Biochemist: The target is a carrier domain-containing protein from Actinomycetes: MTVSELHHDLAGLVVEASDGQISAADALAEPESLGLLGLTSLGYVRLIQAVEHRYGVVVEPDDDVSGLDTVPALADYLHSRGV

The starting minibinder has 94 residues: SEEKVKENIKILEEGKKKFLELAEKFEKSKKPEDKKELKKFHAPMELSIAVYLAYHIRVLIAEGKEGEIEKVTKNYLDFGKNLQNILEEVLKNN

Modelled complex:
Amino acid sequence: MTVSELHHDLAGLVVEASDGQISAADALAEPESLGLLGLTSLGYVRLIQAVEHRYGVVVEPDDDVSGLDTVPALADYLHSRGV
Amino acid sequence: SEEKVKENIKILEEGKKKFLELAEKFEKSKKPEDKKELKKFHAPMELSIAVYLAYHIRVLIAEGKEGEIEKVTKNYLDFGKNLQNILEEVLKNN
């Protein structure tokens, strides 16, 4: 999967996790934290579950949490896990 | 492991303590930079709650304690809701 395709997929998962309250464009553009766009802990739970299901990964608590908090960071994380 | 779960909960509790300090700082100063610092500290806490909940659920499943998942989930999400409510209150008049 290309970097662009992965970023687009992840932005779509953010839209779904937020029930459409965060747009794909805003998710793609956020440089620091999806929480700054208003993603709540429930939204993050949905996002993590969707990422784990979609890409066949298990998110570990000893992973660098800041490395999961933007679309580019999630893409880098997934790439490091063989996605 | 249950030890890692306890460590994660302690991290969340220590994070709440710092969050409250930053909230008080912004309430007193009204400065935009203090508002930004508060928001930037809070946002990754919401992610941490989700990651640590996912881990706790896996530990419960491994221990045959699936019956506890609902209560534990509520506890983590209530913690996040409490932080969100505090943030919203602090921001509504500033």
């Amino acid at each position: 999967m290309t970097v662009s395709e992965l970023h687009h997929d992840l932005a779509g998962l953010v839209v779904e996790a937020s029930d459409g309250q965060i747009s794909a464009a805003d998710a793609l553009a956020e440089p620091e934290s999806l929480g700054l766009l208003g993603l709540t802990s429930l939204g993050y739970v949905r996002l993590i579950q969707a990422v784990e299901h979609r890409y066949g990964v298990v998110v570990e608590p000893d992973d660098d949490v800041s490395g999961l908090d933007t679309v580019p960071a999630l893409a880098d994380y997934l790439h490091s896990r063989g996605v | 492991s249950e030890e890692k779960v306890k460590e994660n909960i302690k991290i969340l509790e220590e994070g709440k303590k710092k969050f409250l300090e930053l909230a008080e700082k912004f309430e007193k100063s009204k400065k935009p930079e203090d508002k930004k610092e508060l928001k930037k500290f809070h946002a990754p806490m919401e992610l941490s709650i989700a990651v640590y909940l996912a881990y706790h659920i896996r530990v419960l499943i491994a221990e045959g304690k699936e019956g506890e998942i609902e209560k534990v989930t509520k506890n983590y999400l209530d913690f996040g809701k409490n932080l969100q409510n505090i943030l919203e209150e602090v921001l509504k008049n500033n």

Where do they meet?

Structural biologist: Mainly along the binder's second helix. It lies against the target's helical residues S41, Y44, V45, I48, V65 and L68, and reaches target loops around E32 and from V58 to P61. All structures and changes in binding here are computed predictions, unconfirmed by measurement.

Biochemist: What is the expected effect of the first trial, P44T, on binding?

Structural biologist: It is expected to enhance binding, and becomes the running best. Proline grazes target S33, V65 and D69; threonine grazes V65 and S66. Nearby, binder K36 gains a salt bridge to target E32 and binder L47 reaches target I48, though binder A43 loses contacts. Removing a proline may let the helix settle better.

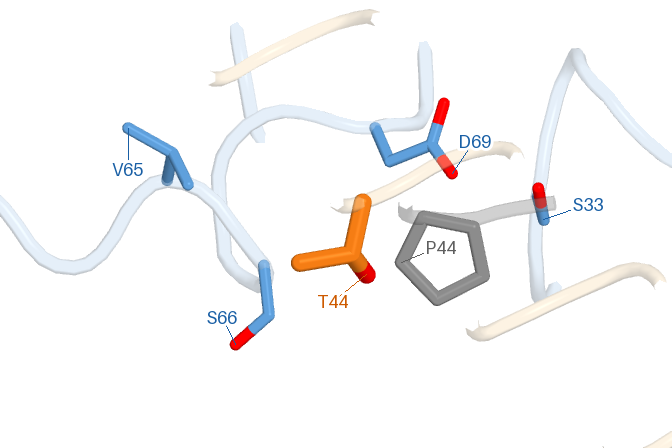
P44T, with the old side chain gray, the new one orange, and target S33, V65, S66 and D69 blue. Dashes in these pictures mark polar contacts in a single prediction; the description keeps to bonds found in a majority of the models.

Biochemist: Is G67E beneficial, detrimental or neutral?

Structural biologist: Neutral in the prediction, so it is not kept. Neither residue at this third-helix position makes steady contact with the target.

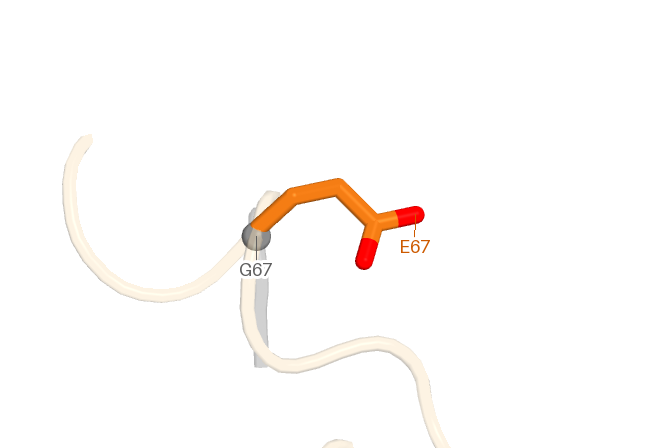
G67E, with no target residue near enough to draw.

Biochemist: Does E46Q give better affinity than the running best?

Structural biologist: No, predicted affinity is about equal, and E46 stays. Both side chains hydrogen-bond to target S41 and rest against S41 and Y44, suggesting that the charge is dispensable.

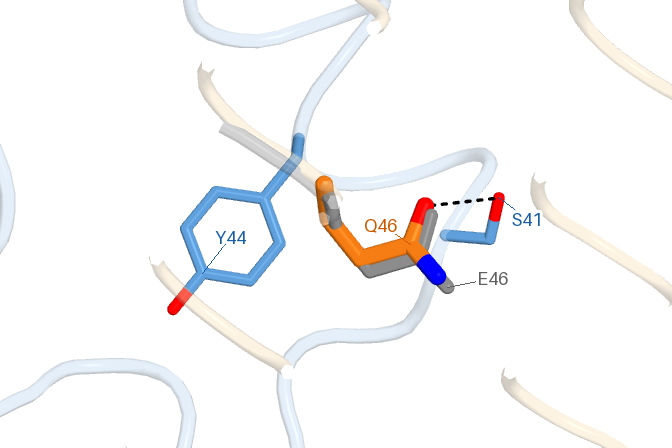
E46Q beside target S41 and Y44.

Biochemist: Does R58K+L77V bind less well than the running best?

Structural biologist: Yes, far less well by prediction, and both are dropped. Lysine keeps arginine's salt bridge to target E52 but loses its hydrogen bond to the target V59 backbone. On the third helix, the shorter valine loses leucine's contact with target V45. Either loss could matter; this trial cannot separate them.

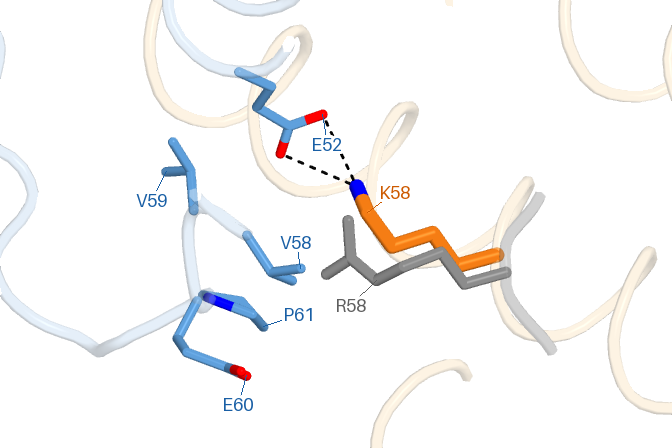
R58K with target E52, V58, V59, E60 and P61.

Biochemist: What should T44R do to binding?

Structural biologist: It is expected to have essentially no effect, so threonine stays. Arginine settles against target S66, which threonine only brushes, but the closer contact brings no evident benefit.

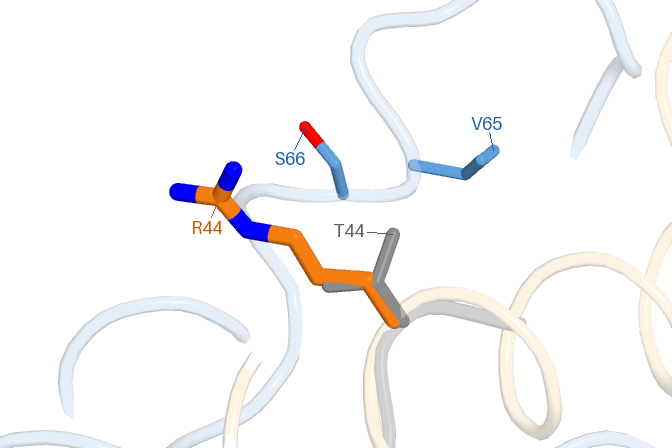
T44R near target V65 and S66.

Biochemist: Which label fits A54L: beneficial, detrimental or neutral?

Structural biologist: Beneficial, as modelled, and it joins the running best. Alanine, on the second helix, scarcely reaches target E52, whereas leucine lies against target V45, I48 and Q49. The larger hydrophobic side chain probably covers a partly nonpolar patch that alanine leaves open, although contacts also shift elsewhere.

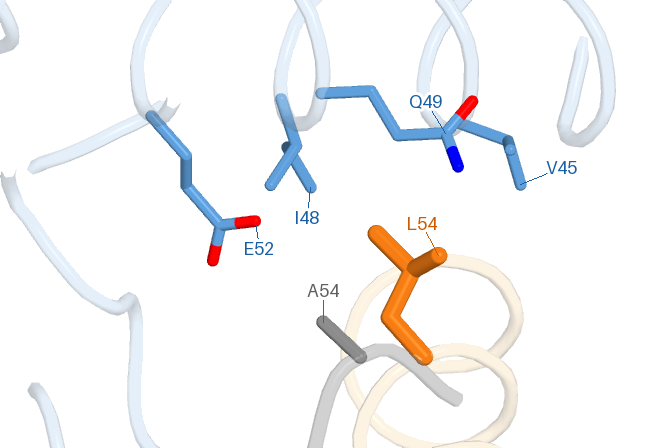
A54L with target V45, I48, Q49 and E52.

Biochemist: Does E46Q+R58K improve on the running best's affinity?

Structural biologist: No, computed affinity is about equal, and neither is kept. Glutamine preserves the hydrogen bonds to target S41. Lysine trades a salt bridge with target E60 for one with E52, and this time holds the target V59 backbone. The earlier setback may therefore reflect losing that bond, shortening binder L77, or both.

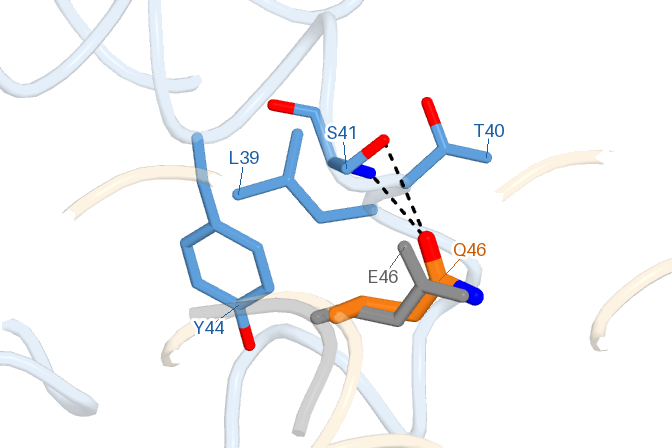
E46Q with target L39, T40, S41 and Y44.

Biochemist: Does the E46D variant bind less well?

Structural biologist: No, it is predicted to bind just as well, though it is not adopted. The shorter aspartate loses the hydrogen bonds to target S41 while still touching S41 and Y44. Those bonds may be worth little, or a regained salt bridge between binder K40 and target E32 may compensate.

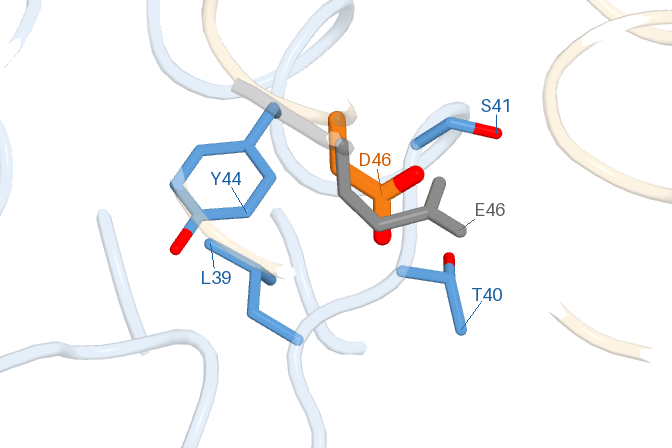
E46D with target L39, T40, S41 and Y44.

Biochemist: What effect is expected from K4N?

Structural biologist: No real change in binding is expected, and K4 stays. This first-helix lysine touches target P61 and forms a salt bridge with D62; asparagine does neither. Salt bridges at an interface's edge often contribute little, which may apply here.

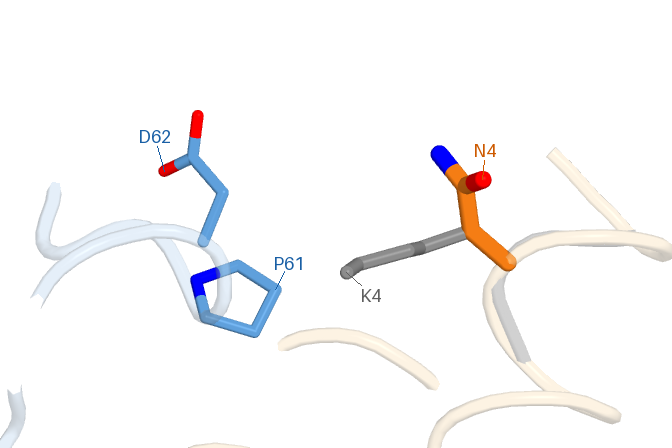
K4N near target P61 and D62.

Biochemist: How would you label K39E?

Structural biologist: Neutral, by prediction, and it is set aside. Either residue only skims target L36, so the reversed charge has no apparent partner to attract or repel.

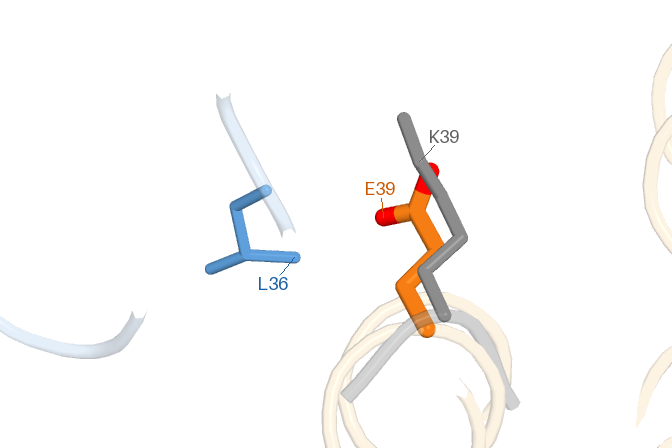
K39E beside target L36.

Biochemist: Does I49V give better affinity?

Structural biologist: No, modelled affinity is about the same, so I49 remains. Valine sits against target S41 as isoleucine does, suggesting that the extra carbon is unnecessary.

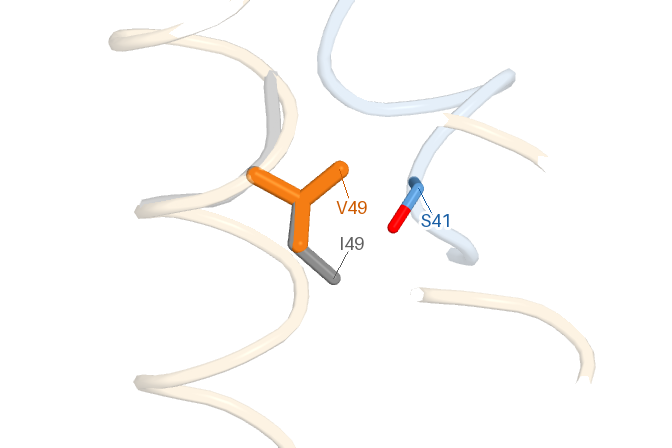
I49V beside target S41.

Biochemist: Does K40F+Y55M bind less well than the running best?

Structural biologist: No, just as well in the prediction; neither carries forward. Phenylalanine keeps lysine's contact with target S33 and adds E32. Methionine gives up tyrosine's contact with target P61, which binder K4 and Y52 also lose. Gains and losses may cancel, or both may be small.

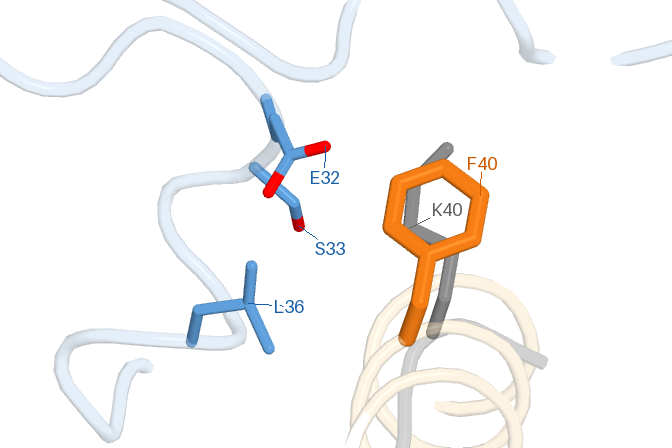
K40F with target E32, S33 and L36.

Biochemist: What is the expected effect of N8Q+L47G?

Structural biologist: It is expected to diminish binding, and is discarded. Binder position 8 only brushes target P61 either way. Binder L47, however, nestles among target Y44, V65, L68 and D69, while glycine hardly reaches Y44. Emptying that largely hydrophobic pocket is the likelier cause, and glycine can also destabilize a helix, but neither substitution is tested alone.

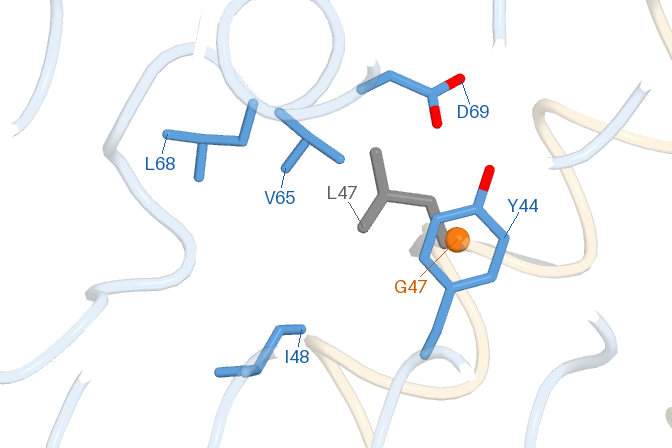
L47G with target Y44, I48, V65, L68 and D69.

Biochemist: Is L53A beneficial, detrimental or neutral?

Structural biologist: Neutral, as computed, so L53 stays. This leucine makes only glancing contact with target V45, and alanine makes no steady contact. There seems to be little interface here to lose.

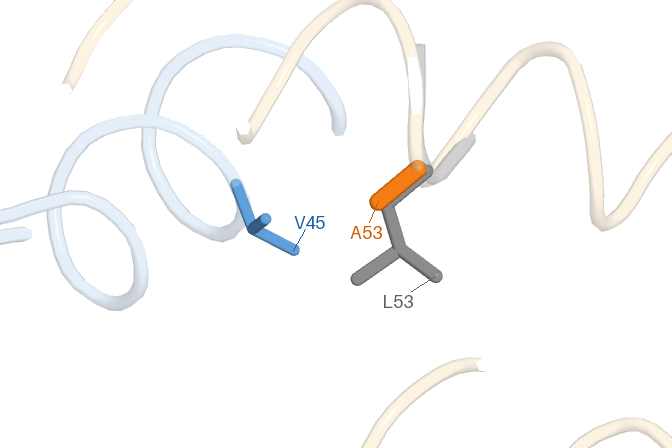
L53A near target V45.

Biochemist: Does K36R+V51L give better affinity than the running best?

Structural biologist: No, about equal affinity is predicted, and the pair is left out. Arginine preserves lysine's salt bridge to target E32. Leucine exchanges valine's contacts with target V59 and P61 for I48, V65 and L68, apparently trading one nonpolar surface for another.

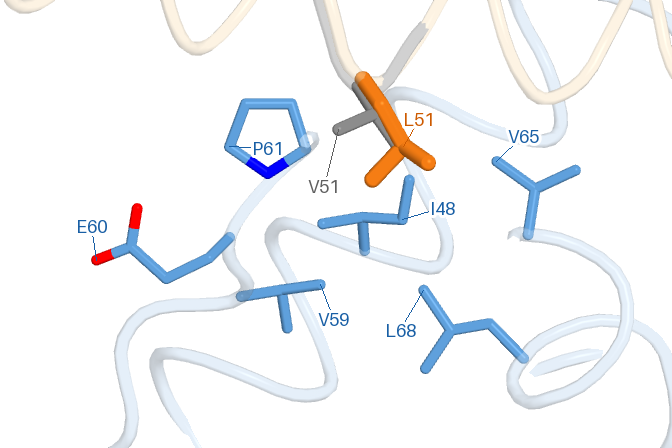
V51L with target I48, V59, E60, P61, V65 and L68.

Biochemist: Does I9D+L47I bind less well?

Structural biologist: Yes, it is predicted to bind less well, and is dropped. Binder position 9 has no steady target contact either way, and isoleucine at 47 keeps leucine's partners, so the direct contacts do not explain it. Binder I49, V51 and L77 do lose contacts. Aspartate might disturb the binder's fold, or isoleucine's branching might alter the fit; the cause remains unresolved.

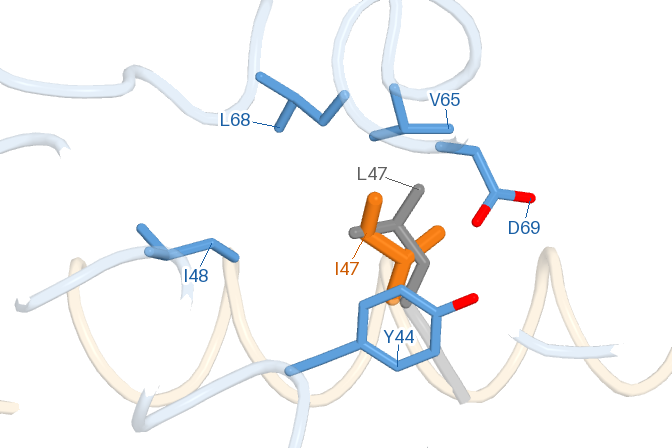
L47I with target Y44, I48, V65, L68 and D69.

Biochemist: What should V51L do on its own?

Structural biologist: It is expected to leave binding about unchanged, so valine stays. Leucine again shifts from target V59 and P61 to I48, V65 and L68, and binder R58 loses its hydrogen bond to the target V59 backbone. Losing that bond is evidently tolerable in this setting.

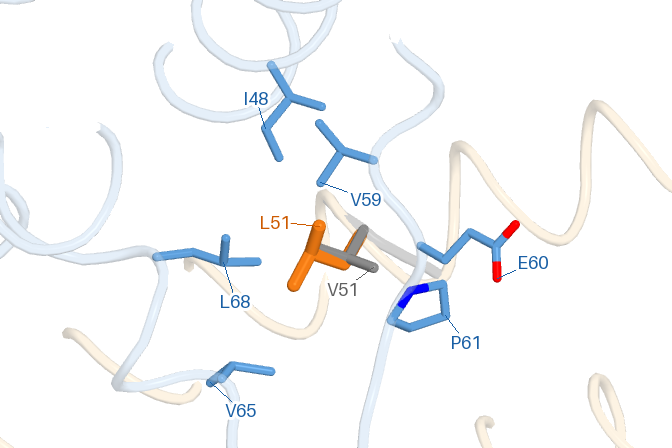
V51L among target I48, V59, E60, P61, V65 and L68.

Biochemist: Which label fits E46Q+Q84N?

Structural biologist: Beneficial, according to the prediction, and both enter the running best. Glutamine at 46 keeps glutamate's hydrogen bond to the target S41 backbone, loses the one to its side chain, and adds contact with target T40. On the third helix, N84 grazes target T40, where Q84 has no steady contact. E46Q is neutral in earlier trials, which points to Q84N or the combination, but Q84N is not tested alone.

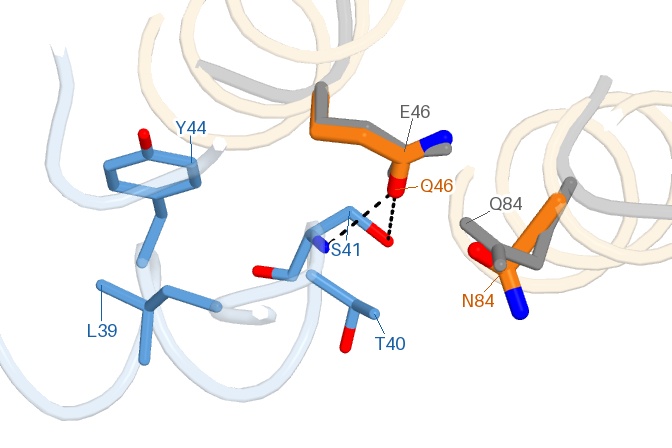
E46Q+Q84N with target L39, T40, S41 and Y44.

Biochemist: Does G80R give better affinity than the running best?

Structural biologist: No, predicted affinity is far poorer, and glycine stays. Glycine, on the third helix, just brushes target S41; arginine presses against it and adds a hydrogen bond. Meanwhile binder K40, Q46 and I49 lose contact with target S33, T40 and S41, respectively. The bulky side chain may wedge the surfaces apart.

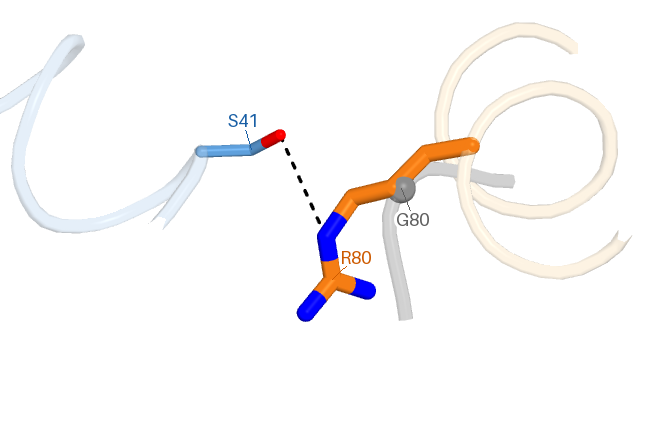
G80R beside target S41.

Biochemist: Which design is best overall?

Structural biologist: The one carrying P44T+E46Q+A54L+Q84N. It is predicted to bind far better than the start, with a confidently modelled interface. Its sequence is: SEEKVKENIKILEEGKKKFLELAEKFEKSKKPEDKKELKKFHATMQLSIAVYLLYHIRVLIAEGKEGEIEKVTKNYLDFGKNLNNILEEVLKNN

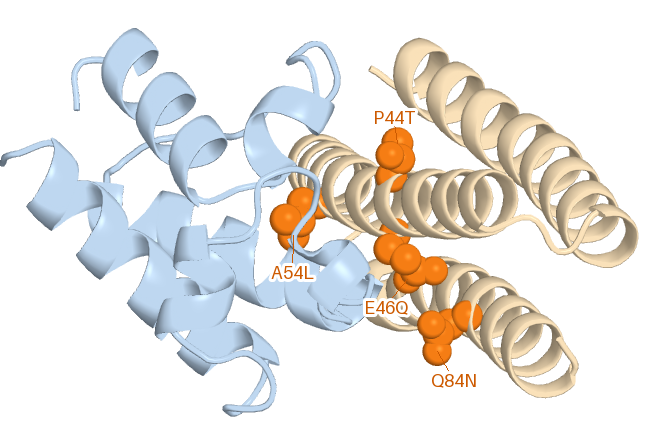
The whole final complex, with the target pale blue, the binder pale orange, and side chains that differ from the start as orange spheres.

Biochemist: So what does this target want from a binder?

Structural biologist: The predictions favor a hydrophobic face on the binder's second helix: L47 among target Y44, V65 and L68, A50 against target Y44 and V45, valine or leucine at 51, and leucine rather than alanine at 54, against target I48 and Q49. They also favor threonine over proline at binder position 44, where arginine does about as well, and the amide pair Q46 and N84 near target T40.

Binder R58, along the target's V58 to E60 loop, and binder L77, against target S41 and L42, are worth retaining, although lysine at 58 can be tolerated. Charge changes at binder positions 4, 39 and 67 make little predicted difference. The predictions argue against arginine at 80, where space appears tight, and against R58K+L77V. They also caution against replacing L47, though that evidence comes only from paired substitutions.